# Minibinder substitutions against a bacterial HTH cro/C1-type domain-containing protein

The target is a bacterial HTH cro/C1-type domain-containing protein.

Target sequence: MPKKNESIPLEHPGIFLEEEFLKPSNITAYRLAKDIGVTPMRISEILRGKRRISANTGLRLAKYFGMSEGYFIRLQAQYDMDKEKETLGKEIQEIKTISLTG

Starting binder sequence: MSKKLKFIELTVEALKKYFEEDDVDFIRFLLLNIPNGDIEEVEKRVERMLIRKRVPKEEREKKMKILRDAMEKFKQ

Predicted starting complex, target first:
């Protein structure tokens, strides 16, 4: 049977960060990196979808934008999970859930 | 607390029953940072967020109505 087609491509968290946080706040990637104490290369790679948001960076971003502490970490985790399901979804469905009855 | 901050807190509180915690955080961020009175921009960005999270259209429509109703109820 053919796989269910997704009409909306899966977006890396860096795209969301740029479009919904940097652009509306008029903050450059360079200023962001400087203000949160990480390298500009790390920010650039995140915004281009080439680097995941680490726990360290996620905590810094959350503080900077006034979000809950885990906001960006959970954003990344959801992306990671959705991405794995696109490639390994069938294999995961074949895993049998353990029976925990005494 | 300013009128703007009171509006934001009341609106956010009304949304907590219907939106996920992270989505409420995002909406608070938008209300804080988008100029007062630009409700269309807030709605546009919230709908865009729901689309990016692959929320089905019927659920998006329900959530957008809830958002609009809350903002209208507490506007200053």
């Amino acid at each position: 049977m053919p796989k269910k087609n997704e009409s909306i491509p899966l977006e890396h968290p860096g795209i969301f960060l740029e479009e919904e946080f940097l652009k509306p706040s008029n903050i450059t990637a360079y200023r962001l990196a400087k203000d949160i104490g990480v390298t500009p290369m790390r920010i650039s790679e995140i915004l281009r979808g080439k680097r995941r948001i680490s726990a360290n960076t996620g905590l810094r971003l959350a503080k900077y934008f006034g979000m809950s502490e885990g906001y960006f970490i959970r954003l990344q985790a959801q992306y990671d999970m959705d991405k794995e399901k696109e490639t390994l979804g069938k294999e995961i469905q074949e895993i049998k859930t353990i029976s925990l009855t005494g | 607390m300013s009128k703007k901050l009171k509006f934001i807190e009341l609106t956010v509180e009304a949304l907590k029953k219907y939106f996920e915690e992270d989505d409420v955080d995002f909406i608070r961020f938008l209300l804080l940072n988008i100029p007062n009175g630009d409700i269309e921009e807030v709605e546009k960005r919230v709908e865009r967020m729901l689309i990016r999270k692959r929320v089905p259209k019927e659920e998006r429509e329900k959530k957008m109505k809830i958002l609009r109703d809350a903002m209208e109820k507490f506007k200053q």

All structures and binding effects described here are computed predictions, plausible but never measured.

Candidate 1. The starting binder is the first reference, the design a candidate has to beat. Its phenylalanine 26, in helix 2, lies against the target's Phe16, Glu20 and Phe21 and is changed to tyrosine. The candidate ranks worse. Tyr26 keeps those neighbours, reaches the target's Tyr71 and hydrogen bonds to its Glu20. Placing a hydroxyl in this largely aromatic patch may cost more than the new bond returns.

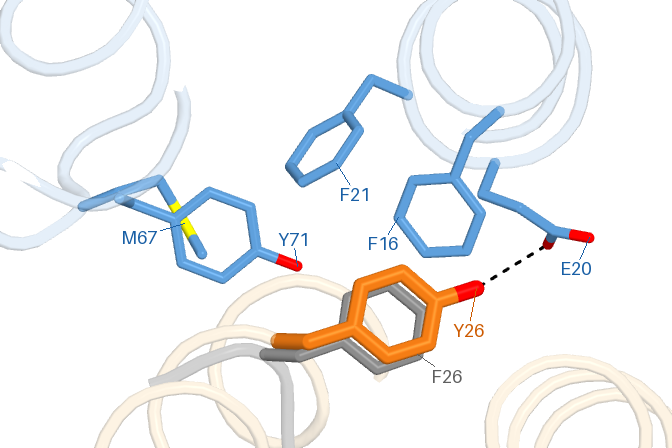
Phenylalanine 26 to tyrosine near target Phe16, Glu20, Phe21 and Tyr71, with the old side chain gray, the new one orange and target residues blue. The close-ups each come from a single predicted structure, whose polar contacts are dashed; a bond that most other predictions lack is treated as absent in the text.

Candidate 2. Arginine 52 to glutamine alters a helix 3 residue that forms salt bridges with the target's Glu11 and Glu20 and touches its Phe16. The substitution is predicted to be harmless but brings no gain. Gln52 stays against target Glu11 and hydrogen bonds to its backbone, while binder Arg45 leaves target Pro24 and settles against Glu20. These adjustments may offset the lost salt bridges. Arg52 stays in the reference.

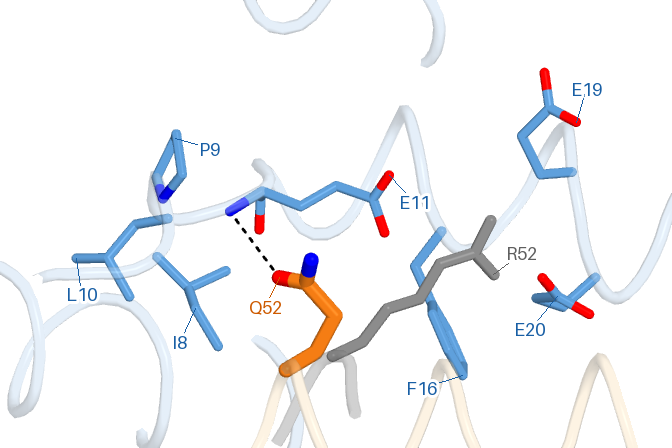
Arginine 52 to glutamine, with target Glu11, Phe16, Glu19 and Glu20.

Candidate 3. Aspartate 25 in binder helix 2 hydrogen bonds to the target's Ser68 and rests against Tyr71. With aspartate 25 to serine, the modelled interaction is essentially unchanged, and the reference stands. Ser25 bonds to the backbone of Ser68 and no longer reaches Tyr71. Binder Asp22 picks up its own hydrogen bond to Ser68, which may help compensate.

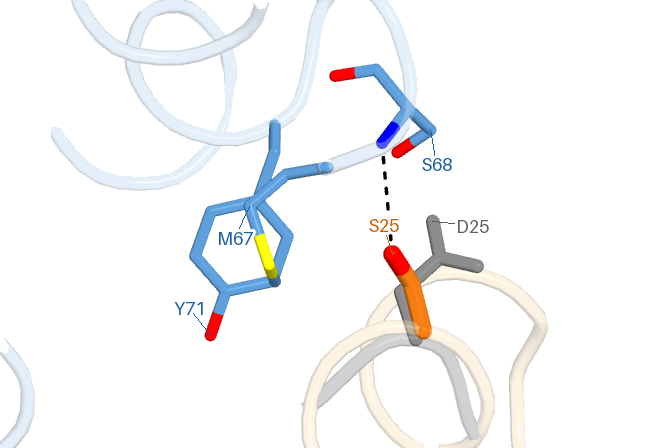
Aspartate 25 to serine, with target Met67, Ser68 and Tyr71.

Candidate 4. Aspartate 22 to tryptophan replaces a helix 2 residue that touches the target's Tyr71 and forms a salt bridge with Arg74. The candidate comes out ahead in the prediction and becomes the reference. Trp22 spreads across target Tyr71, Arg74, Leu75 and Gln78, and the surface covered by its broad ring probably outweighs the lost charge pair. Elsewhere, binder Arg45 gains a hydrogen bond to the backbone of target Glu20, and Arg52 adds a salt bridge to target Glu19.

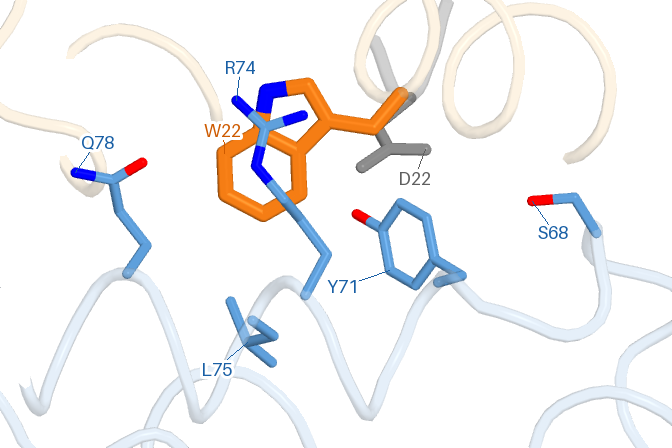
Aspartate 22 to tryptophan, with target Tyr71, Arg74, Leu75 and Gln78.

Candidate 5. In the new reference, the binder's Phe26 contacts target Phe16, Glu20, Phe21 and Tyr71. Changing phenylalanine 26 to methionine gives a large predicted loss. Met26 no longer reaches Phe16, binder Asp25 comes away from target Tyr71, and Arg52 loses its bridge to target Glu19. A flexible chain probably fills this site less well than a flat ring. Taken with the tyrosine result, this suggests a preference for an aromatic ring without a polar tip.

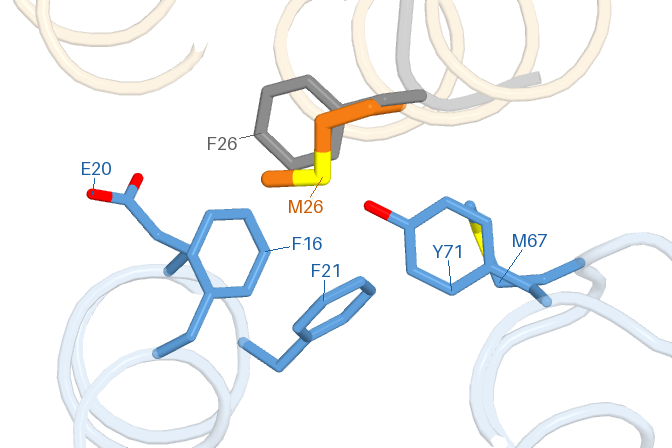
Phenylalanine 26 to methionine, with target Phe16, Glu20, Phe21 and Tyr71.

Candidate 6. Lysine 53 to arginine keeps the positive charge at a helix 3 position that leans on the target's Phe16. The candidate ranks level with the reference and is not adopted. Arg53 leaves Phe16 and only brushes target Lys4. The lysine's contact therefore seems to contribute little, perhaps because other binder residues also cover Phe16.

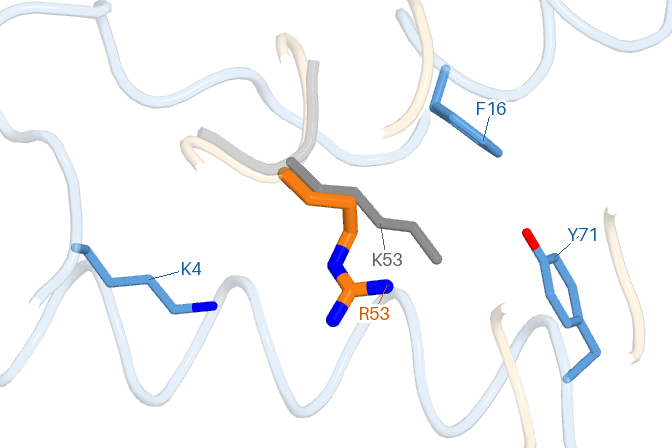
Lysine 53 to arginine, with target Lys4, Phe16 and Tyr71.

Candidate 7. The binder's glutamate 59, in helix 4, just grazes the target's Lys3 and is changed to serine. There is neither a predicted gain nor a loss, so Glu59 is retained. Ser59 makes no lasting contact with the target. Although the original residues carry opposite charges, their fleeting encounter apparently adds little.

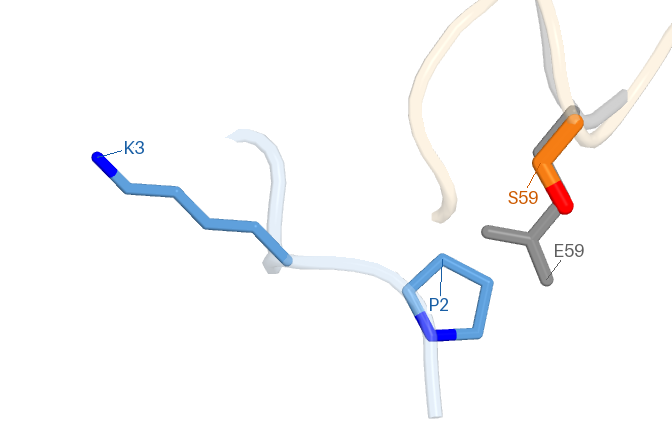
Glutamate 59 to serine, with target Pro2 and Lys3.

Candidate 8. Aspartate 25 to glutamine puts a longer, neutral side chain where the binder meets target Ser68 and Tyr71. The modelled interaction gets much weaker. Gln25 hydrogen bonds to both the side chain and backbone of Ser68, but gives up Tyr71. Binder Phe26 also loses target Tyr71, Phe29 loses Met67, and Arg45 loses its bond to the backbone of Glu20. The extra length may disturb how helix 2 sits on the target.

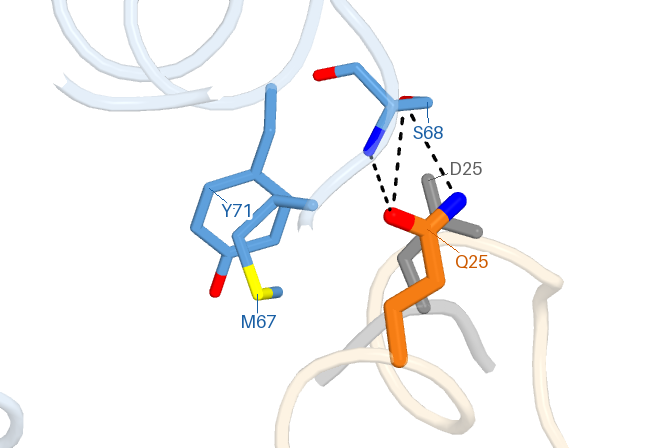
Aspartate 25 to glutamine, with target Met67, Ser68 and Tyr71.

Candidate 9. Arg54, in the loop after binder helix 3, runs along the target's Lys4, Asn5, Ile8 and Leu10. It hydrogen bonds to the backbones of Asn5 and Ile8 and forms a salt bridge with Glu86. Arginine 54 to phenylalanine is predicted to be very harmful. Phe54 retains only the nonpolar contacts with Ile8 and Leu10, and binder Arg52 loses its bridge to target Glu19 and its packing against Glu20. The site seems to need arginine's charged, hydrogen-bonding tip as well as its hydrocarbon stem.

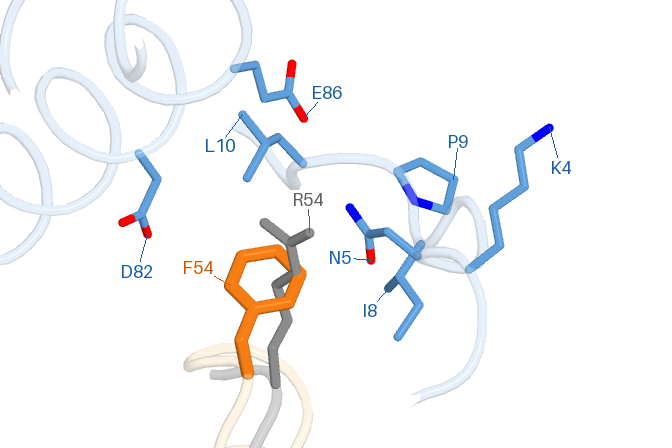
Arginine 54 to phenylalanine, with target Lys4, Asn5, Ile8, Leu10 and Glu86.

Candidate 10. The binder has its own Glu20, a loop residue that forms a salt bridge with the target's Arg74. Glutamate 20 to aspartate proves harmless in the prediction, with no advantage over the reference. The shorter Asp20 falls out of contact. Binder Asp25 gains contact with target Met67 and a bond to the Ser68 backbone, while Arg54 leaves target Leu10. The bridge appears dispensable, though the gains at Asp25 could mask a small cost.

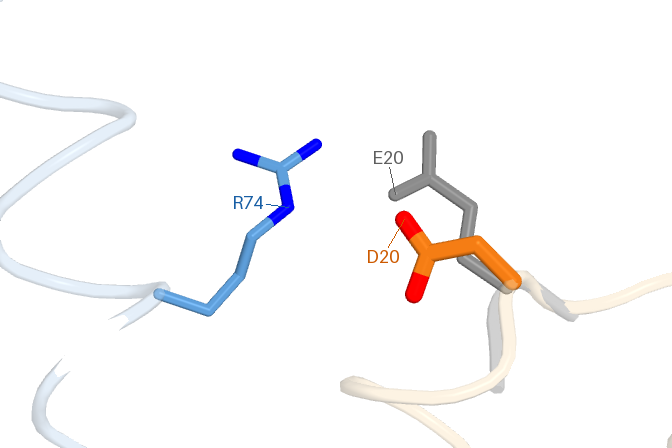
Binder glutamate 20 to aspartate, with target Arg74.

Candidate 11. Aspartate 25 to asparagine removes the charge but keeps the size of the binder residue beside target Ser68 and Tyr71. This candidate comes out far behind in the prediction. Local contacts do not explain why: Asn25 touches Met67 and Tyr71 and bonds to the side chain and backbone of Ser68. Farther away, binder Arg52 loses target Glu19, and Arg54 loses its backbone bond to Asn5. Charge may matter once Trp22 is present, since uncharged serine was tolerated with Asp22 nearby, but serine's small size could also account for the difference.

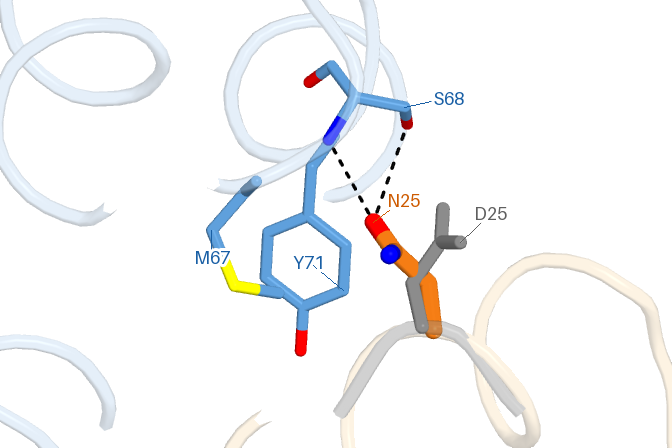
Aspartate 25 to asparagine, with target Met67, Ser68 and Tyr71.

Candidate 12. Isoleucine 51 to methionine exchanges one nonpolar side chain for another at a helix 3 position in only faint contact with the target's Ile8. The modelled interaction gets neither stronger nor weaker, and the reference keeps Ile51. Met51 skims Ile8 just as lightly, which suggests that this position lies at the rim of the interface.

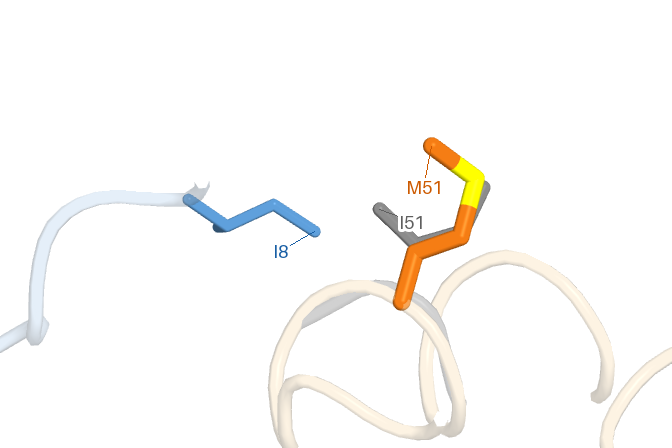
Isoleucine 51 to methionine, with target Ile8.

Candidate 13. From binder helix 3, Arg45 forms a salt bridge with the target's Glu20, hydrogen bonds to that residue's backbone and lies against Pro24. The candidate carrying arginine 45 to serine ranks far worse. Ser45 hardly reaches Glu20, and the bridge from binder Arg52 to target Glu19 disappears, along with the backbone bond from Arg54 to target Asn5. Arginine's length and charge probably help anchor the helix on this acidic surface.

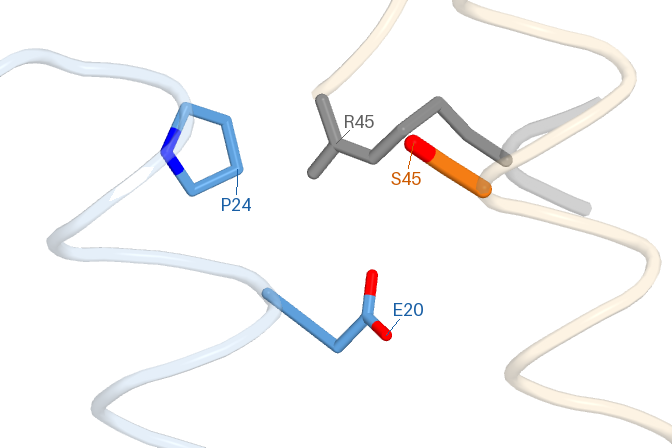
Arginine 45 to serine, with target Glu20 and Pro24.

Candidate 14. Binder Arg52 now forms salt bridges with target Glu11, Glu19 and Glu20 while lying against Phe16. Arginine 52 to isoleucine makes the modelled interaction much weaker. Ile52 touches Glu11 and Phe16 but cannot pair with any carboxylate. Binder Arg48 takes up a bridge to target Glu11, Arg45 moves its backbone hydrogen bond from target Glu20 to Glu19 and leaves Pro24, and Arg54 loses its bond to Asn5. A nonpolar residue probably suits this acidic cluster poorly, lacking even the hydrogen bond that glutamine offered.

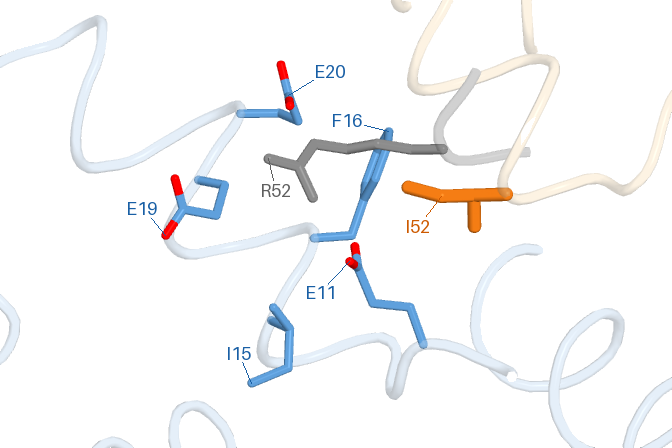
Arginine 52 to isoleucine, with target Glu11, Phe16, Glu19 and Glu20.

Candidate 15. Valine 55 to tyrosine enlarges a binder loop residue that has only a glancing contact with the target's Asn5. The result is a predicted gain, and this candidate, with Trp22 and Tyr55, becomes the reference. Tyr55 is just as marginal to Asn5, so its own contacts do not explain the gain. Binder Lys53, however, acquires a hydrogen bond to target Tyr71, and Asp25 nestles against Ser68 and bonds to its backbone. The effect may be indirect, through the shape of the loop or the seating of the binder.

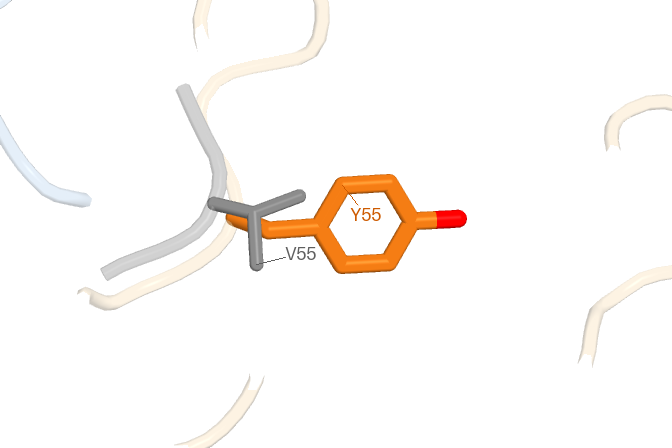
Valine 55 to tyrosine, with no target residue near enough to be drawn.

Candidate 16. Arginine 52 to glutamine is tried on this reference, where Arg52 bridges to target Glu11 and Glu20 and lies against Phe16 and Glu19. The predicted loss is large. Gln52 again holds only Glu11, but this time the binder shifts on the target. Binder Lys53 leaves target Phe16, Asp25 loses its packing against Ser68, and Arg45 trades the backbone of Glu20 for that of Glu19. The same substitution was neutral in the starting binder, so the arrangement reached with Trp22 and Tyr55 appears to depend more on this arginine.

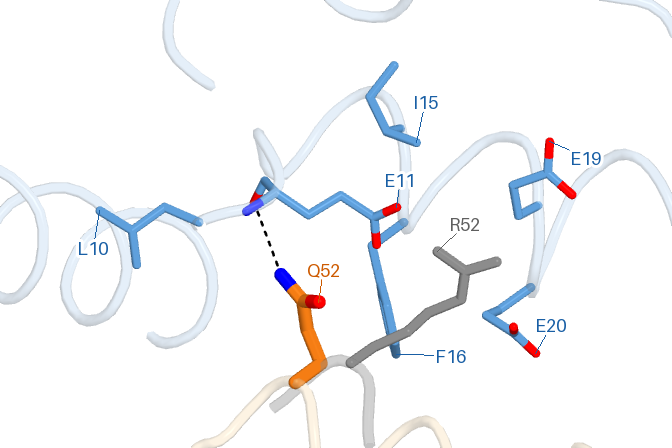
Arginine 52 to glutamine in the binder carrying Trp22 and Tyr55, with target Glu11, Phe16, Glu19 and Glu20.

Candidate 17. Asparagine 36 to serine changes a binder loop residue with no persistent contact with the target. The candidate comes out even in the prediction and is set aside. Ser36 also stays clear of the target, which probably explains the indifference. Binder Asp25 loses its packing against target Ser68 at no evident cost.

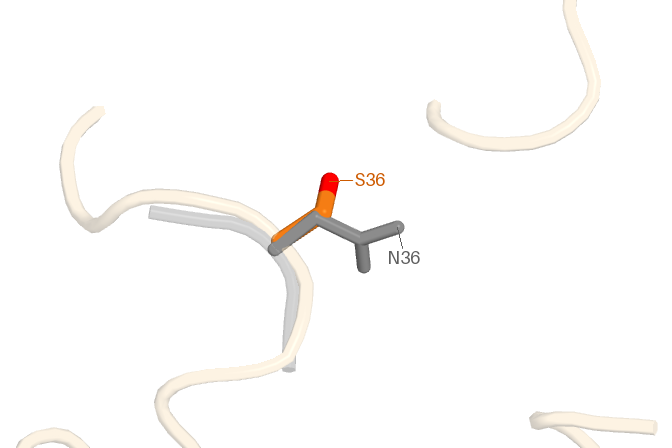
Asparagine 36 to serine, with no target residue within drawing range.

Candidate 18. Proline 56, in the loop before binder helix 4, has no stable partner on the target and is changed to threonine. The substitution is predicted to be harmless, and the reference stays as it is. Thr56 lightly brushes target Lys3, Lys4 and Asn5, contacts that seem too slight to matter.

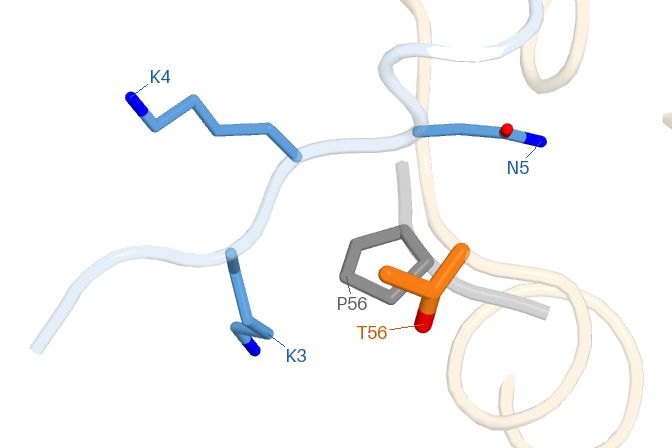
Proline 56 to threonine, with target Lys3, Lys4 and Asn5.

The best design overall is candidate 15, which carries aspartate 22 to tryptophan and valine 55 to tyrosine. It ranks far better than the starting binder, and its interface is predicted with confidence.

Final binder sequence: MSKKLKFIELTVEALKKYFEEWDVDFIRFLLLNIPNGDIEEVEKRVERMLIRKRYPKEEREKKMKILRDAMEKFKQ

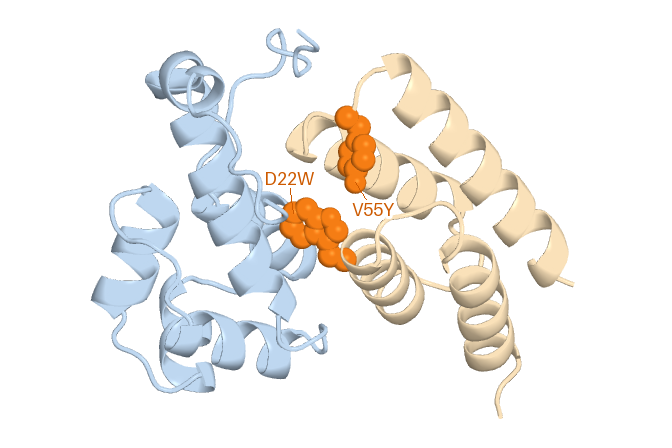
The final complex, with the target pale blue, the binder pale orange and the side chains that differ from the start as orange spheres.

Against this target, the predictions favor aromatic side chains along binder helix 2. Trp22 covers the target's Tyr71, Arg74, Leu75 and Gln78, and Phe26 sits against Phe16 and Phe21, where tyrosine and methionine both do worse. Binder Phe29 adds contacts with target Phe21, Phe65 and Met67, although it was never varied. Beside target Ser68, the predictions favor keeping binder Asp25 and avoiding asparagine or glutamine; serine was tolerated in the starting binder.

They also favor long, positively charged side chains facing the target's glutamates: binder Arg45 at Glu20, Arg52 at Glu11 and Glu20, and Arg54 at Glu86 and the backbone of Ile8. With Trp22 in place, every uncharged replacement tried at these positions brings a large predicted loss. Binder Arg48 also pairs with target Glu20 but is untested. Tyrosine is favored over valine at binder position 55, apparently for indirect reasons, while positions 20, 36, 51, 53, 56 and 59 tolerate the substitutions tried without any predicted gain.